Our target is a dinitrogenase iron-molybdenum cofactor biosynthesis domain-containing protein from Eubacteriales, possibly just one domain of it.

Its sequence: MKIAIPYADGLVFQHFNEASLFKIYTVDDFDILSSGLVTISQGTPAQTAESLREQGVNVVICGNIGVASLLNLQDAKIQVMGGAYGEADAQVESFLNGQLHFETKESRREQKDGESNGNVSACGSTQCF

Our starting binder, an antibody Fv: VH: QVQLQHSGGGLEQPGGSLRISCAASGFTIESLMDSWVRQAPGKGLQWVSTIHLILGKTHYADSVRGRFTVSRDTSKNMVYLQMNSLRVEDTALYYCVKKYYDLEFWGQGTLVTVSS VL: DIQMTQSPATLSVSPGETVTLSCRASQSVKHNVAWYRHKAGQAPMILVSGASNRESGAPARFSGSGYGTEFTLTITSLQSEDFAVYYCLQDYSRPWTFGQGTKVEVK

In silico complex, binder last:
Amino acid sequence: MKIAIPYADGLVFQHFNEASLFKIYTVDDFDILSSGLVTISQGTPAQTAESLREQGVNVVICGNIGVASLLNLQDAKIQVMGGAYGEADAQVESFLNGQLHFETKESRREQKDGESNGNVSACGSTQCF
Amino acid sequence: QVQLQHSGGGLEQPGGSLRISCAASGFTIESLMDSWVRQAPGKGLQWVSTIHLILGKTHYADSVRGRFTVSRDTSKNMVYLQMNSLRVEDTALYYCVKKYYDLEFWGQGTLVTVSS
Amino acid sequence: DIQMTQSPATLSVSPGETVTLSCRASQSVKHNVAWYRHKAGQAPMILVSGASNRESGAPARFSGSGYGTEFTLTITSLQSEDFAVYYCLQDYSRPWTFGQGTKVEVK
């Protein structure tokens, strides 16, 4: 199984639609076997989803993701776990334990430094709290 | 609010079998991980088994491995524990635990009694 | 297996007091510790996850701290519903293991 995370400097890069660098983890059972960085050329949501599918990605763990990107990943049979933040390696370890750190509306507001927060924030499925 | 409803349980003889189950109501998002935790009389909590929805992998405490099987019906968001070759030490109150992101829900438990 | 050792085994206190419960892991579990309150006849209730993250639904009087092998749960202004057994859980490494519990009882 392969898990991809949009990646910057050890962290989950929060804006999936702007991501070009991904960390791809190969997982067997409950263990991370290996990981590596992959650059995906930015394009349409459909092109990004197809590139990740070609890499053999089964799961995307990300922060903010737009509806178009979410739907294209789902069409490519890639499960999406949104609303994650912090260290990318730690999020994969948490996912293997059945948890992810979920960014709340208040947490996002506290971390916001004047940037727009108009993107649709998806949780780990098409359903959000 | 999310409610976890247990079913199954009861009295069985050593060497017998039982199947216990747990379902969520008012919960529209499938759990990421389901677990069974038990408490024997006068004892603390023990993590018994786990199934990860996305990984499709299971894990068992050594004391139950090979005798118990955890499974899911994802269409009904149900988790099951098939308990075979029951022993007296399996007597406990069995809790189901459903986890999704930072959310964790516990059922009220079902009693399994194993005695001659 | 990682052993979780709780102390004290029993704590006799009055309502309104502030108490601190301890949990020690046999090896580092980083921040992967949860705390539960278990009242007789009820399901365990998660209070804290990730050593210090208070769960939704947990009263504000509960706080956790720790990293590595040493963890604490603090209860300020203890209420009547807080007389219960408290468990720590490590969810860092399989099998996940509970401490043996600390009973908090009325003096």

The site centres on a short helical stretch, F95 to N97, and the following loop, G98 to F102. Nearby lie strand residues M1, Q79, M81 and G82, and a loop carrying D29 and F30.

H: and L: mark the antibody's heavy and light chains, each numbered sequentially; unprefixed residues are the target's. Each design makes one swap in the parent sequence, the best so far. Every structure, gain, loss and tie you hear about is a computational estimate, not a measurement.

## L:R94A

We begin in CDR-L3, where L:R94 lies against F30 and hydrogen-bonds to the backbone of L96. It is through L:R94A that the binder is modified, and its predicted affinity falls sharply. The variant cannot be placed reliably on the target. Presumably alanine is too short to replace either interaction. We keep arginine.

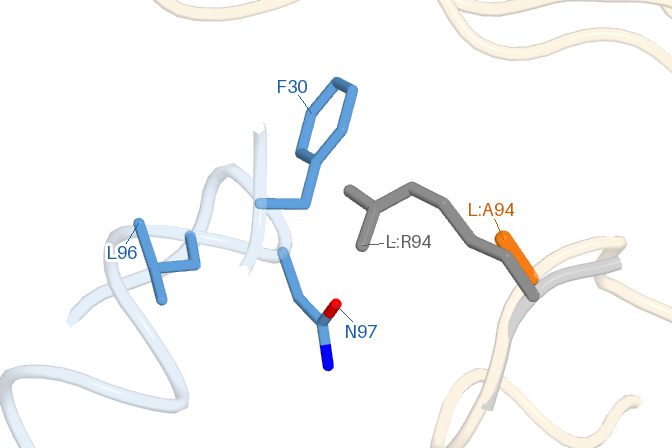
L:R94A laid onto the parent's pose near F30, L96 and N97, with the old side chain gray, the new one orange and target residues blue. Only one of the repeated predictions is pictured each time, with dashes for its possible hydrogen bonds; some don't hold up in repeat predictions, and the text doesn't count them.

## L:E55R

L:E55, in CDR-L2, makes no lasting contact with the target. The L:E55R variant gives a predicted affinity gain. The arginine just grazes Q99, which seems too little to explain it; reversing the charge may also suit this acidic target. The swap joins the parent sequence.

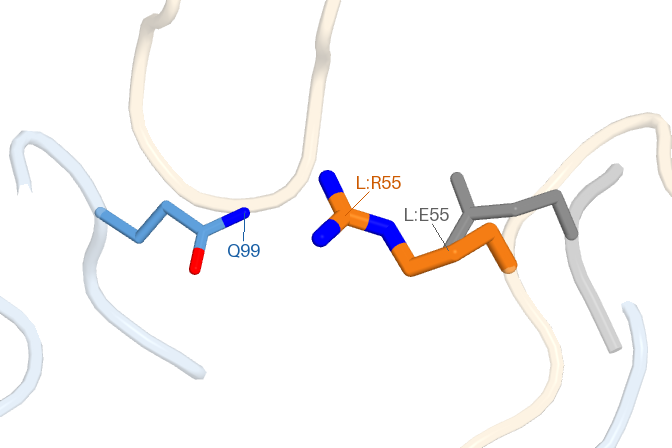
L:E55R beside Q99.

## L:D91E

In CDR-L3, L:D91 hydrogen-bonds through its backbone to N97. What L:D91E does to predicted binding, relative to the parent, is improve it. The bond remains, and across the interface H:L55 picks up F95. The longer acid may let the complex settle differently, though the local contacts offer no explanation. We carry it forward.

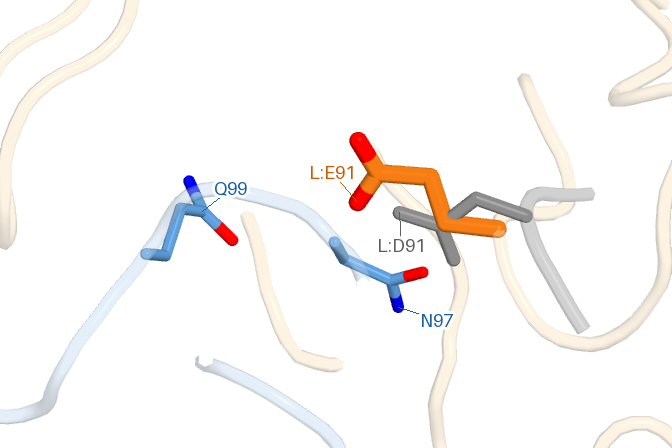
L:D91E with N97 and Q99.

## H:D102S

Now to CDR-H3, where H:D102 rests against the target's F102. For H:D102S, we compute weaker binding. Serine still meets F102, so the contacts don't account for the drop. Perhaps aspartate's charge or greater reach matters. Aspartate stays.

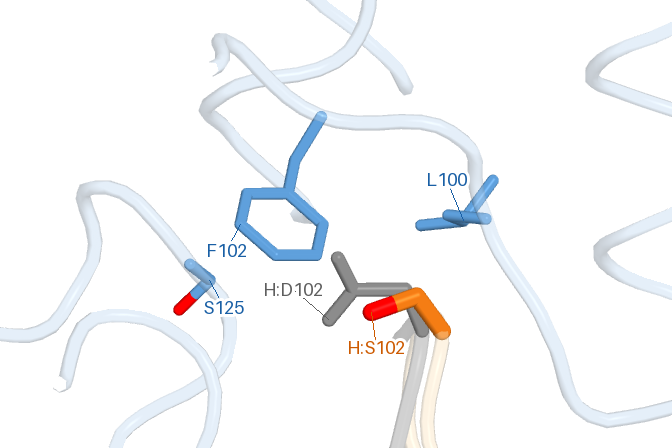
H:D102S with L100, F102 and S125.

## H:H52Y

H:H52, in CDR-H2, sits among F30, F95 and L96 and hydrogen-bonds to the backbone of F95. The predicted outcome of H:H52Y is a strongly destabilized complex. No trustworthy binding arrangement emerges. Tyrosine is probably too long for this niche and unable to reproduce the ring nitrogen's hydrogen bond. We keep histidine.

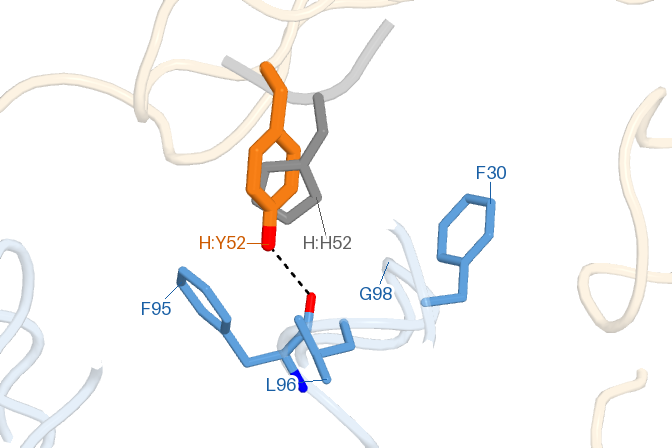
H:H52Y with F30, F95, L96 and G98.

## H:L55R

In the same loop, H:L55 nestles against M1, F30, F95 and L96. With H:L55R, predicted affinity falls steeply, and the binder's position becomes uncertain. All four of leucine's partners are hydrophobic, so the likely cost is burying a charge among them. Leucine remains.

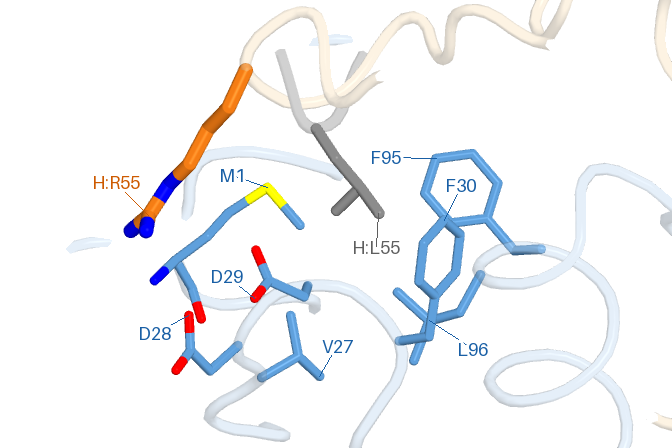
H:L55R with M1, V27, D28, D29, F30, F95 and L96.

## H:I29A

H:I29, in CDR-H1, touched Q127 in the starting design but has no persistent partner in the current parent. The H:I29A variant comes out at about predicted parity. Alanine brushes Q127 and F129, while H:L32 loses Q99. This edge of the interface appears to contribute little, and the parent is unchanged.

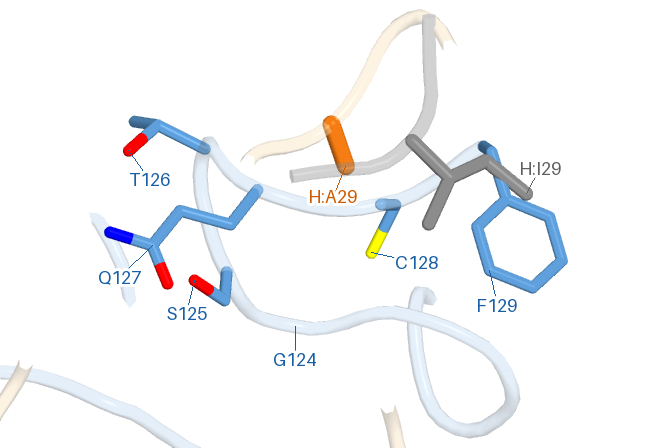
H:I29A beside the target stretch from G124 to F129.

## H:Y100P

H:Y100, in CDR-H3, makes only glancing contact with G98 and S125. What H:Y100P does to predicted binding is reduce it greatly. Proline holds no contact, the binder shifts on the target, and H:L32 loses Q99. Since tyrosine touches so little, the likelier cause is proline's constrained backbone reshaping the loop. We keep tyrosine.

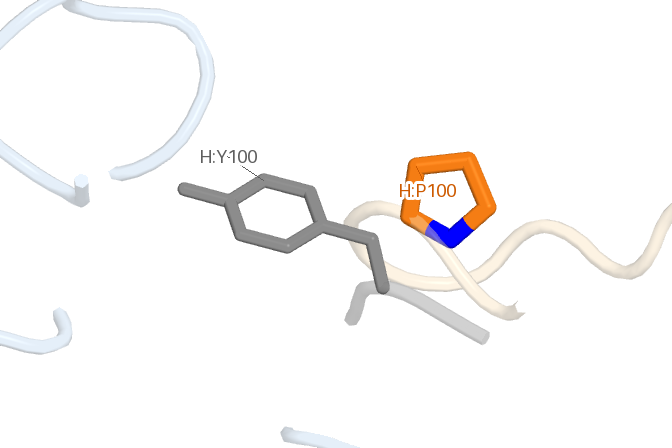
H:Y100P, with the old binder laid onto the new pose and no target residue near enough to draw.

## H:I54V

Back in CDR-H2, H:I54 leans on Q79 and F95. Computed binding for H:I54V is essentially unaltered. Valine keeps both partners, and elsewhere H:D102 gains a hydrogen bond to the target's H101. A slightly smaller branched hydrophobe seems sufficient, but with no clear gain we retain isoleucine.

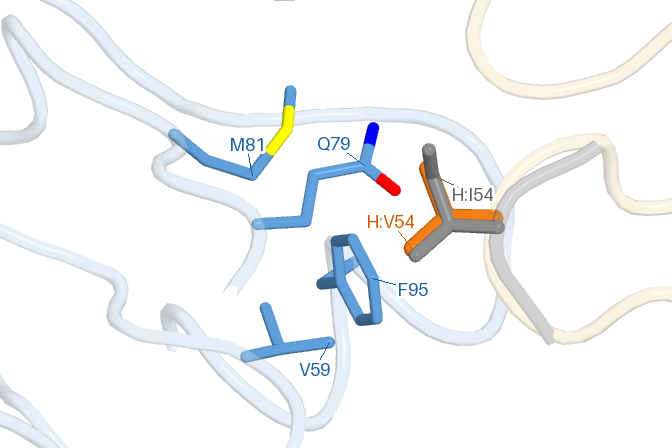
H:I54V with V59, Q79, M81 and F95.

## H:K99R

H:K99, in CDR-H3, only skims N97, G98 and Q99 in this parent. The predicted outcome of H:K99R is a more stable complex. Arginine hydrogen-bonds to the backbone of N97 and sits firmly against G98 and Q99. Its longer reach and flat, donor-rich tip plausibly suit this exposed backbone. The bond from H:D102 to H101 also appears, though it did so with H:I54V without a clear benefit. The parent sequence takes this swap.

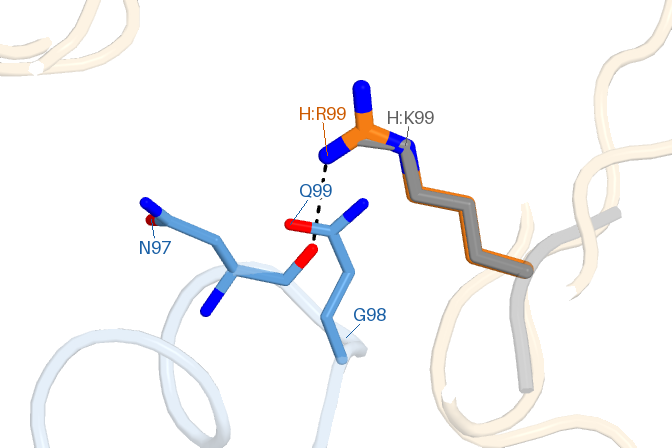
H:K99R with N97, G98 and Q99.

## H:L32R

H:L32, in CDR-H1, spans M81, F95, G98 and Q99. Modify the binder through H:L32R, and its predicted affinity drops markedly. Arginine retains only M81, and H:D102 loses its bond to H101. A long, charged side chain probably cannot settle on the largely nonpolar surface that leucine covers. Leucine stays.

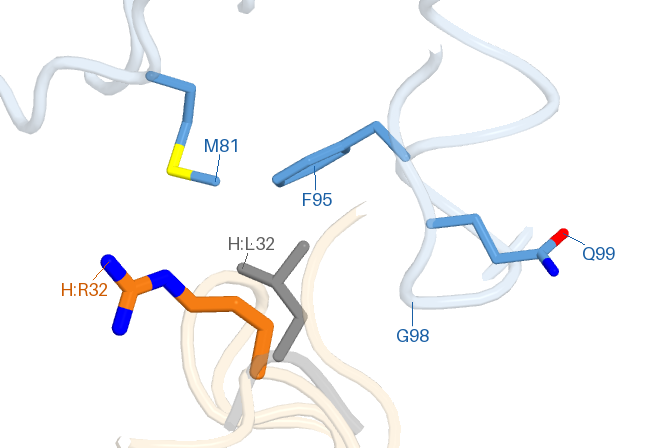
H:L32R with M81, F95, G98 and Q99.

## H:E30A

Nearby, H:E30 has no regular partner on the target. The H:E30A variant yields roughly the same predicted affinity. Alanine finds no partner either, suggesting that this side chain lies outside the working interface. The parent stands.

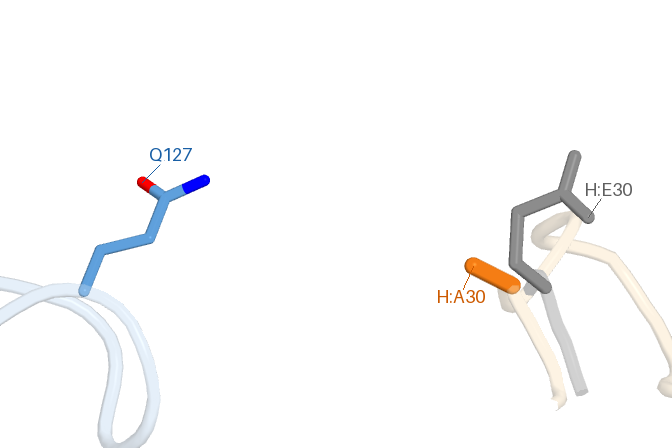
H:E30A with Q127.

## L:R94Y

We return to L:R94, which in this parent still lies against F30, though without its earlier hydrogen bond. What L:R94Y does to predicted binding is weaken it severely. As with alanine, the complex has no dependable geometry. Bulk alone is apparently not enough; arginine's flexible reach or its charge may be needed. We keep it.

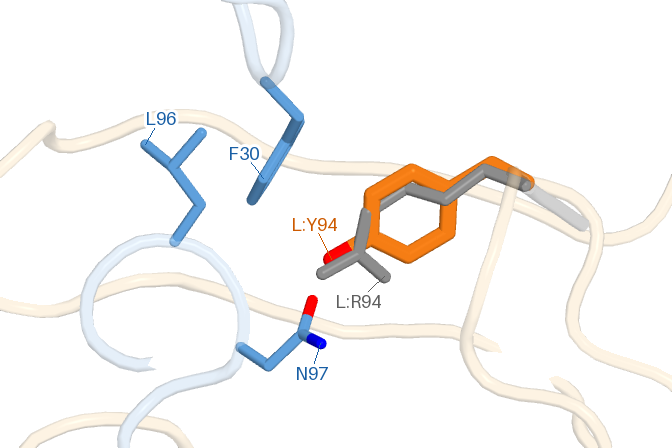
L:R94Y laid onto the parent's pose near F30, L96 and N97.

## H:Y100P alongside H:R99

This design repeats H:Y100P, now with arginine next door and the tyrosine lightly touching G98, C123 and S125. We compute much weaker binding. Proline again holds no contact, H:L32 loses Q99, and H:Y101 loses its hydrogen bond to the backbone of G82. That damage to a neighbour supports the idea of a distorted loop. Tyrosine remains.

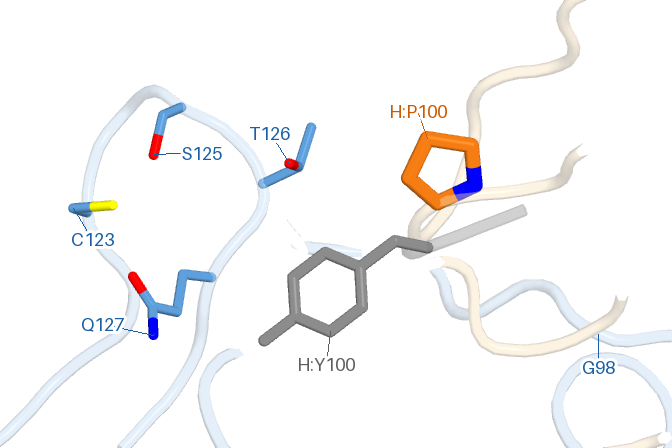
H:Y100P with G98, C123, S125, T126 and Q127.

## H:I54Q

Here we revisit H:I54, still against Q79 and F95. The predicted outcome of H:I54Q is a less stable complex. Glutamine reaches both residues, but H:L55 loses F95. Given that valine is tolerated, this spot seems to prefer a compact, branched hydrophobe to a flexible amide. We keep isoleucine.

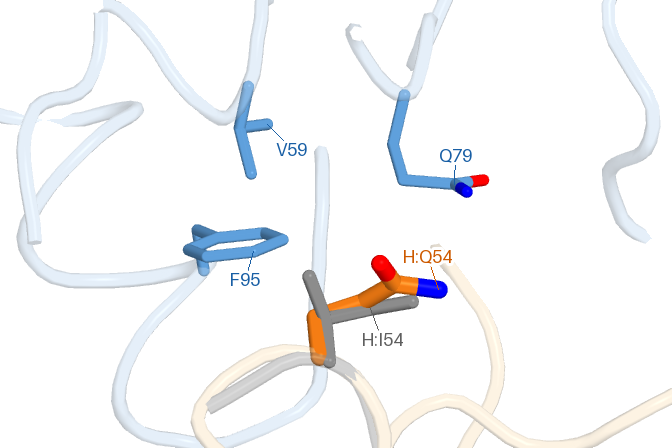
H:I54Q with V59, Q79 and F95.

## What this target wants

The best design combines L:E55R, L:D91E and H:K99R. It is predicted to bind far better than the start, with a confidently modelled interface.

Its sequence: VH: QVQLQHSGGGLEQPGGSLRISCAASGFTIESLMDSWVRQAPGKGLQWVSTIHLILGKTHYADSVRGRFTVSRDTSKNMVYLQMNSLRVEDTALYYCVKRYYDLEFWGQGTLVTVSS VL: DIQMTQSPATLSVSPGETVTLSCRASQSVKHNVAWYRHKAGQAPMILVSGASNRRSGAPARFSGSGYGTEFTLTITSLQSEDFAVYYCLQEYSRPWTFGQGTKVEVK

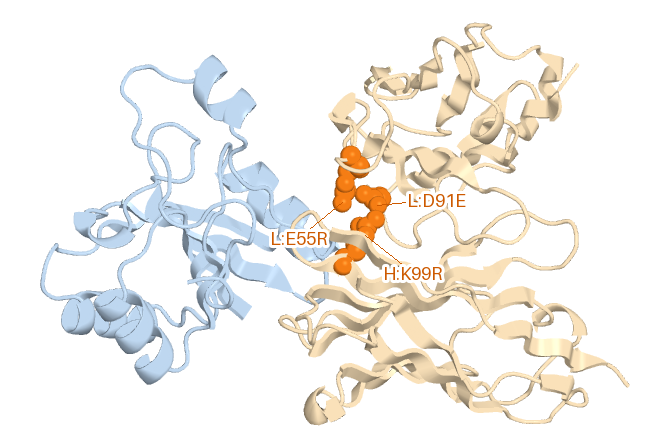
The final complex, with the target pale blue, the binder pale orange and side chains that differ from the start as orange spheres.

The predictions favor covering the hydrophobic patch around F30, F95 and L96 with closely fitting side chains: leucine at H:32 and H:55, isoleucine or valine at H:54, and histidine at H:52, which also bonds to the backbone of F95. At the rim, they favor arginine at L:94 against F30.

Along N97 to Q99, they favor long polar residues: arginine at H:99 to reach the target's backbone and, for less clear reasons, glutamate at L:91 and arginine at L:55. Aspartate is preferred to serine at H:102, beside H101 and F102. H:M33, H:K57, H:Y101 and L:W96 also carry contacts but remain untested, while H:29 and H:30 tolerate alanine.

What the predictions warn against is arginine at either central leucine, tyrosine at H:52, glutamine at H:54, alanine or tyrosine at L:94, and proline at H:100, where a residue with only slight contacts may still help shape the loop.